Nanobody substitutions against bacterial ribosomal protein bS20

Target, small ribosomal subunit protein bS20: MATHKSAMKRARQNERRRLRNKSIRTRVKNVIKKVRLAVERKSLEEAQQALQEAIPVIDKAASKGVLHKRNAARKISRLTRKVNQLAASQSS

Starting nanobody (VHH): DVQLVESGGGLVQAGGSLRLSCAASGFYFGTPILYWGRQAPGKGREWVSFINETKKFYAYASSVKGRFTISRDNAKNTLYLQMNNLKPEDTALYYCAKHKYVGGGFRVSWGQGTQVTVSS

Predicted complex (target, then binder):
Amino acid sequence: MATHKSAMKRARQNERRRLRNKSIRTRVKNVIKKVRLAVERKSLEEAQQALQEAIPVIDKAASKGVLHKRNAARKISRLTRKVNQLAASQSS
Amino acid sequence: DVQLVESGGGLVQAGGSLRLSCAASGFYFGTPILYWGRQAPGKGREWVSFINETKKFYAYASSVKGRFTISRDNAKNTLYLQMNNLKPEDTALYYCAKHKYVGGGFRVSWGQGTQVTVSS
Repeated sequence: MATHKSAMKRARQNERRRLRNKSIRTRVKNVIKKVRLAVERKSLEEAQQALQEAIPVIDKAASKGVLHKRNAARKISRLTRKVNQLAASQSS
Repeated sequence: DVQLVESGGGLVQAGGSLRLSCAASGFYFGTPILYWGRQAPGKGREWVSFINETKKFYAYASSVKGRFTISRDNAKNTLYLQMNNLKPEDTALYYCAKHKYVGGGFRVSWGQGTQVTVSS
């Protein structure tokens, strides 16, 4: 076991980092869910707005190292395809 | 506030090429991501492409992948879309877009659009 004060400081720093990263992951999950729900409801305007909100959140997560850039790009590409498929199905 | 001005649209025959430009004026705040979208007559607005500030985070709609290329010149605050092998289905009003940070949240600011018409 590390020294009493050193172990406590290290544990506290690890917990802060864990909570920050979890918060970022939770926000990413929430913005993706918002897009999926809007697509399920067939609401194009809502889906497009949700996608536009999701992209900067996912890009920021990649910039902070919470997501790999390739994984972030794949997430955005899949969401974009779903929204565009909805747009194509709603001619007129 | 950021103002976006698209240019480079026009009439072109199928198989042809066009290069769209989007000049951003004013100072944008909050987000480095730039976007292209389009809206064909009678259809909803469709996502085409995006690119981030480092140019390493980008994607294309499957309908344009391999034919369109997004690029940006950060020194000039200008976004480009090179469109090759154009098809009649590409006919649309093309918009560029940028994030606008307002009231603690992100919003998307679209330009006025530039018309692209592809004749068969």

The site was a helical surface of the target, including Q52, I55, P56 and D59 in one stretch and A72, A73, I76 and T80 in another. All structures and binding effects were computed rather than measured. Numbering is sequential along each chain, and residues belong to the binder unless marked as the target's. The starting nanobody was the first lead.

1. N52I+F106L+R107K replaced a hydrogen bond partner of target D59, a ring against target P56 and an arginine grazing target Q49. With these in place, predicted binding was weaker than for the starting nanobody. No reliable pose emerged, but isoleucine's inability to keep the hydrogen bond may have mattered.

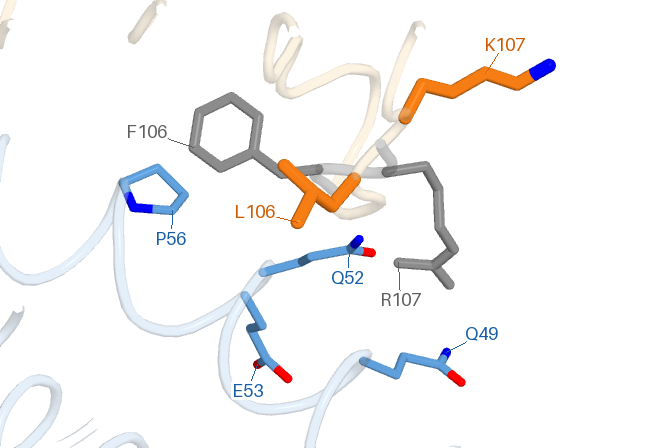
F106L and R107K near target Q49, Q52, E53 and P56, with old side chains gray, new ones orange and target residues blue. Here and below, any dashes link polar atoms that lie close in one sampled model; the discussion ignores those that don't recur across predictions.

2. Y35N+N52F+F106N+V108W changed residues touching target I55, D59, P56 and Q52, respectively. The variant was predicted to lose affinity relative to the current lead. Its placement was uncertain; losing two contacting rings and a polar partner for target D59 was a possible cause.

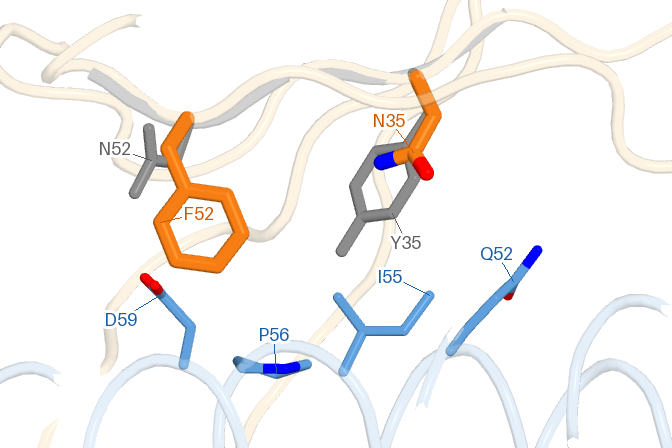
N52F and Y35N, overlaid on the earlier pose, with target Q52, I55, P56 and D59.

3. F57L+G105R+F106Y altered F57, which lay against target D59, A72 and A73, G105, which had no stable contact, and F106, on target P56. This binder was predicted to stick better than the current lead and replaced it. L57 also reached target K69, R105 brushed target E53, and the Y106 backbone hydrogen-bonded to target Q49. Leucine may have fitted between the helical stretches more easily, though no substitution was isolated.

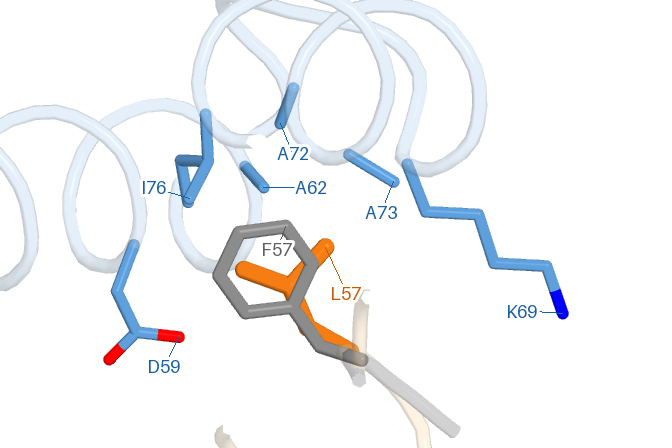
F57L among target D59, K69, A72, A73 and I76.

4. I33Y+K56Y+A59W changed I33, against target I55, P56 and D59, along with K56, grazing target K69, and A59, grazing target A73 and S77. Modeling suggested about the same affinity, so the current lead stayed. Both tyrosines hydrogen-bonded to target D59, and W59 to target S77. Lost packing on target A72 and N84 may have offset the added contacts.

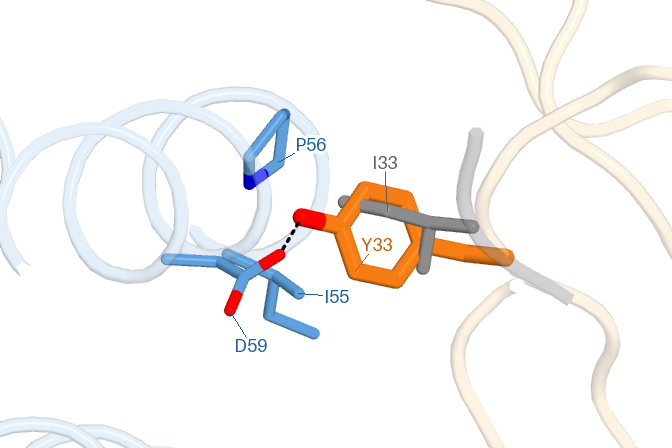
I33Y beside target I55, P56 and D59.

5. R105W+Y106H+R107N altered CDR3, where R105 brushed target E53, the Y106 backbone bonded to target Q49 and R107 had no stable partner. With these substitutions, predicted binding was far weaker than for the current lead. There was no dependable pose; removing two positive charges may have changed how the loop sat.

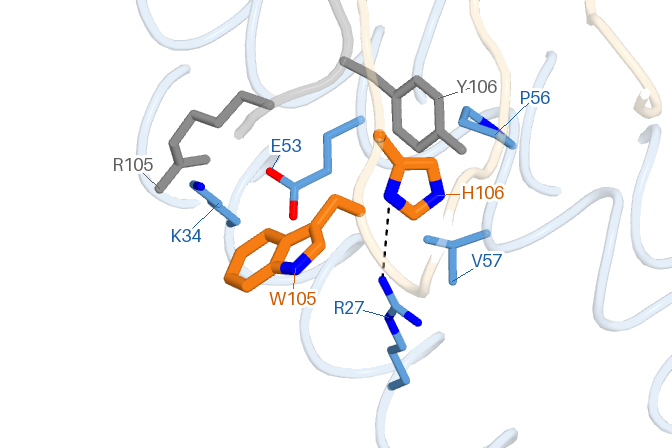
Y106H and R105W with target R27, K34, E53, P56 and V57.

6. Y35W+L57G+R107S+V108T changed Y35, on target I55, L57, against target D59, K69, A72 and A73, the free R107, and V108, on target Q52. The variant was expected to lose much of the current lead's affinity. Its contacts were unresolved, but glycine plausibly left a gap where leucine had packed.

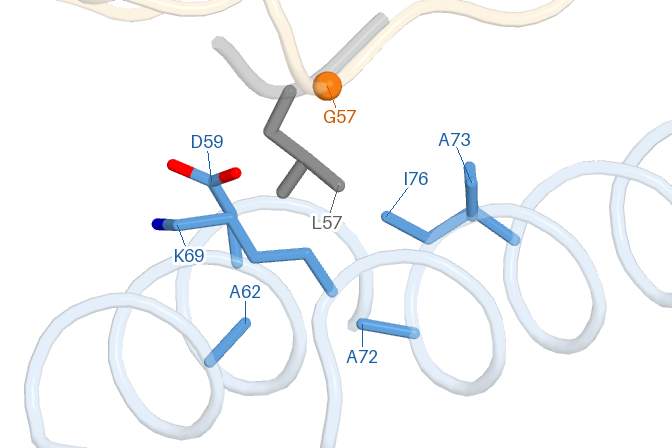
L57G among target D59, K69, A72, A73 and I76.

7. I33V+N52D+K56S+Y106I altered two neighbors of target D59, a light contact with target K69 and the residue bonded to target Q49. This binder was predicted to stick far worse than the current lead. It could not be placed reliably, though repulsion between the new aspartate and target D59 was a reasonable suspicion.

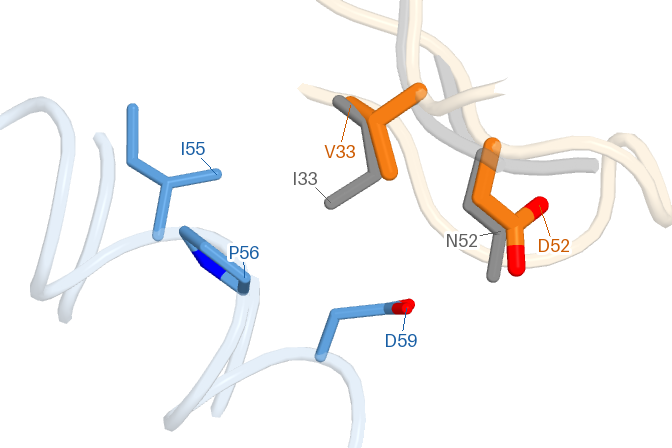
I33V and N52D, overlaid on the earlier pose, with target I55, P56 and D59.

8. L57Y+R107Y+V108N replaced the leucine against target A72 and A73, the free arginine and the valine on target Q52. Modeling suggested a large loss of affinity from the current lead. No trustworthy pose resulted. Tyrosine may have fitted poorly at 57, although the starting design had accommodated phenylalanine there.

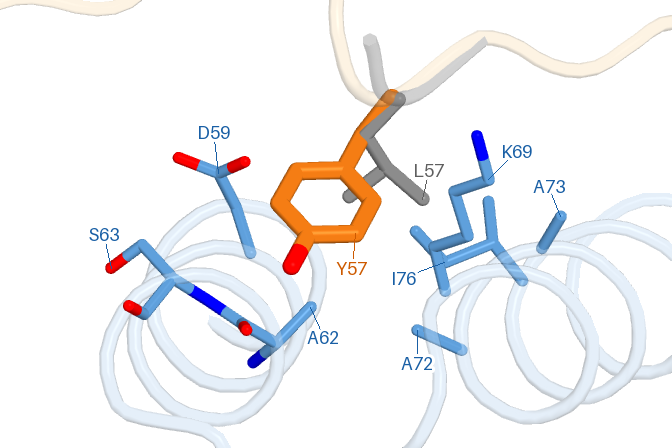
L57Y, overlaid on the earlier pose, with target D59, K69, A72 and A73.

9. Y35R+R107L+V108W changed the ring on target I55, the free R107 and the valine on target Q52. With these in place, computed binding was far weaker than for the current lead. The geometry was uncertain, but a charge beside the nonpolar target I55 may have been costly.

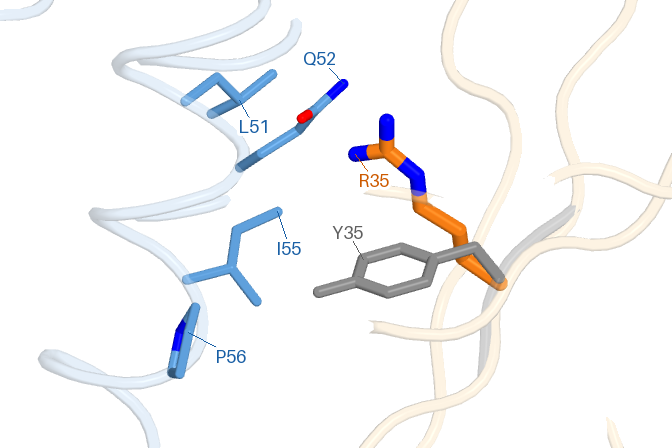
Y35R, overlaid on the earlier pose, with target L51, Q52, I55 and P56.

10. I33Y+F50L+H99R altered I33, on target I55, P56 and D59, F50, on target I55 and I76, and H99, which touched target P56 and bonded to the target Q52 backbone. The variant was predicted to gain affinity and became the current lead. Y33 kept the packing and hydrogen-bonded to target D59, while L50 made lighter contact. R99 kept the backbone bond and packed against target Q52, which also gained a bond from Y35. Since I33Y had appeared in the neutral variant 4, the benefit probably depended on the combination.

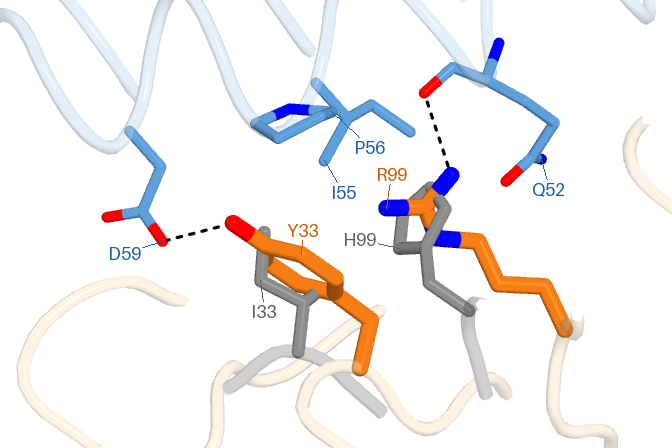
I33Y and H99R beside target Q52, I55, P56 and D59.

11. P32Y+K56S+R107Y changed two residues without stable contacts and K56, which grazed target K69. This binder was predicted to stick worse than the current lead. Neither tyrosine engaged the target, and S56 only brushed target D59 and K69. Binder E53 came close to target D59, so repulsion may have contributed.

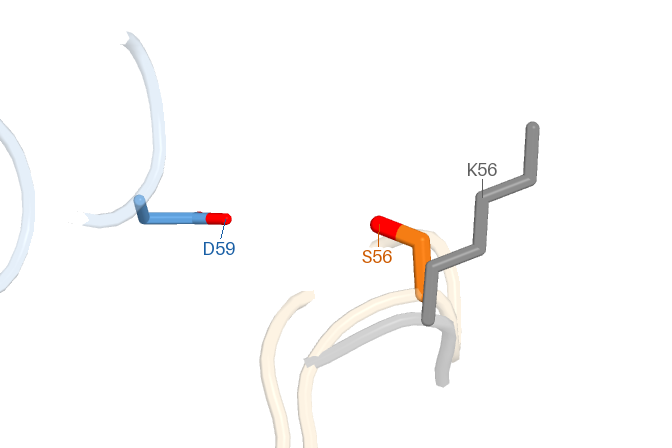
K56S near target D59.

12. Y28T+T54D+K56S+Y58M altered two noncontacting residues and two that grazed target K69 and A73. Modeling suggested a gain in affinity, making this the current lead. T28 and D54 made no stable contacts, S56 and M58 made only light ones, and Y106 gained packing against target Q49. These small changes did not clearly explain the result.

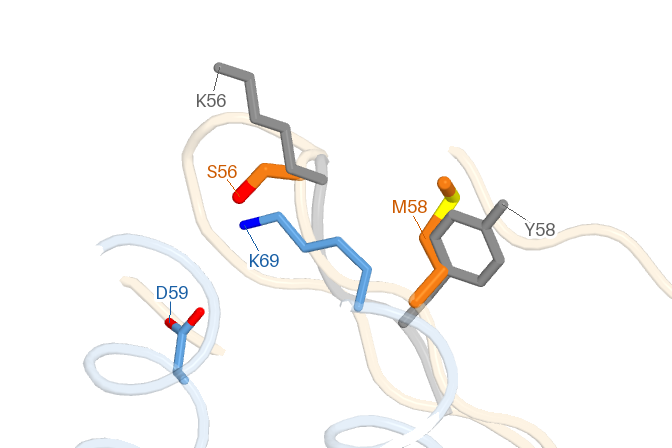
K56S and Y58M near target D59 and K69.

13. T31D+L57I+M58I+R99L changed the free T31, L57, against target D59, A72, A73 and I76, M58, grazing target A73, and R99, bonded to target Q52. With these substitutions, predicted binding was far weaker than for the current lead. No reliable pose emerged. Leucine could not supply arginine's side-chain hydrogen bonds, a likely part of the cost.

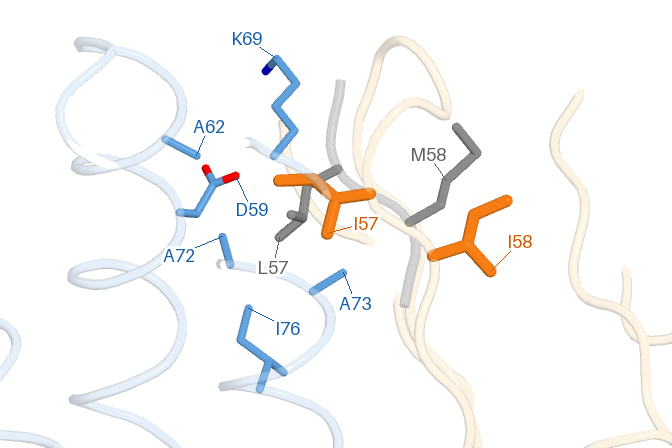
L57I and M58I with target D59, K69, A72, A73 and I76.

14. Y35L+L50I+N52Y replaced the hydrogen bond partners of target Q52 and D59 at 35 and 52, and the leucine on target I55. The variant was expected to lose much of the current lead's affinity. Its placement was unresolved, but leucine lacked the Y35 hydroxyl, and Y52 may have crowded target D59.

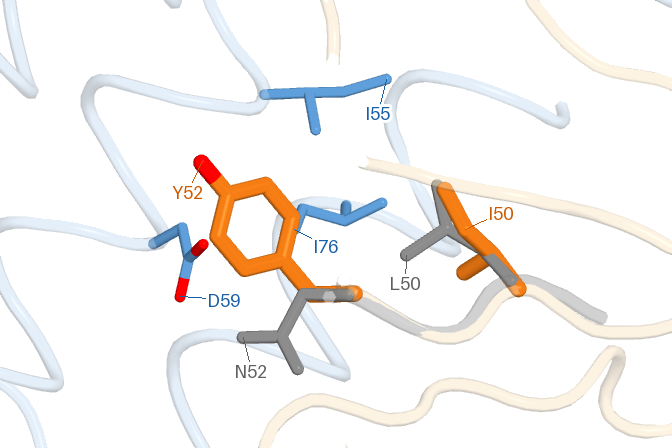
N52Y and L50I, overlaid on the earlier pose, with target I55, D59 and I76.

15. K55G+R107Y+V108L changed two noncontacting basic residues and a valine that by then only grazed target Q52. This binder was predicted to stick better and became the current lead. G55 and Y107 had no stable contacts, L108 grazed target Q52, and L57 lost its packing on target A73. The contacts did not explain the gain; less positive charge may have suited this basic target.

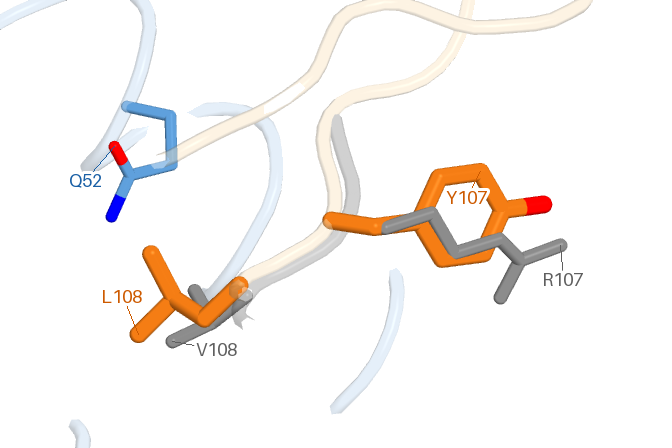
V108L and R107Y near target Q52.

16. Y33S+Y35L+A59M altered Y33, on target I55, P56 and D59, Y35, bonded to target Q52, and A59, against target A73 and I76. Modeling suggested a large loss of affinity from the current lead. No dependable pose remained, plausibly because removing both tyrosines sacrificed packing and hydrogen bonds together.

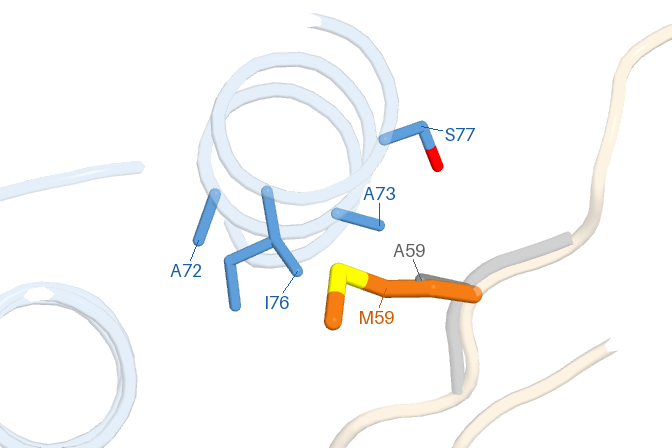
A59M, overlaid on the earlier pose, with target A72, A73, I76 and S77.

The best design was variant 15, which also carried the substitutions of variants 3, 10 and 12. It was predicted to bind far better than the starting nanobody, with moderate confidence in its modeled interface.

Final sequence: DVQLVESGGGLVQAGGSLRLSCAASGFTFGTPYLYWGRQAPGKGREWVSLINEDGSLMAYASSVKGRFTISRDNAKNTLYLQMNNLKPEDTALYYCAKRKYVGGRYYLSWGQGTQVTVSS

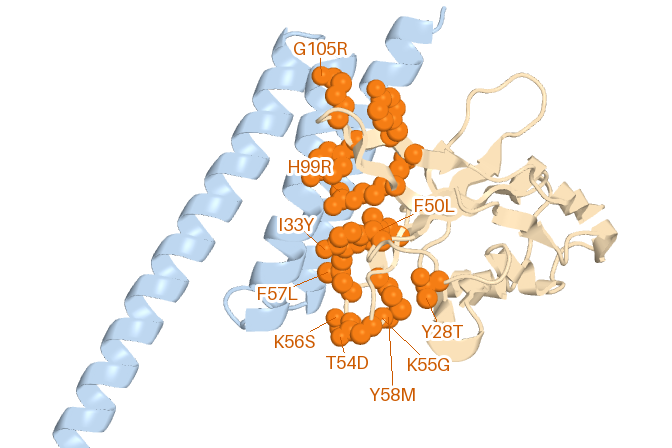
The final complex, with the target pale blue, the binder pale orange and side chains that differ from the start as orange spheres.

The predictions favored nonpolar packing on target I55, P56 and I76, flanked by hydrogen bonds to target Q52 and D59. Tyrosine at 33 supplied both packing and a bond to target D59, supported by the small, neutral N52. Y35 and R99 provided polar partners for target Q52. Leucines at 50 and 57 and a small alanine at 59 covered the nonpolar surface, while framework W47 lay against target S77 and T80. In CDR3, R105 formed a salt bridge with target E45, and Y106 packed against target Q49 and Q52.

The predictions disfavored every variant that replaced Y35 or N52, as well as those with glycine, isoleucine or tyrosine at 57, a smaller residue at 33 or leucine at 99. They also argued against acidic side chains close to target D59. Because substitutions always came in groups, each of these preferences remained an inference.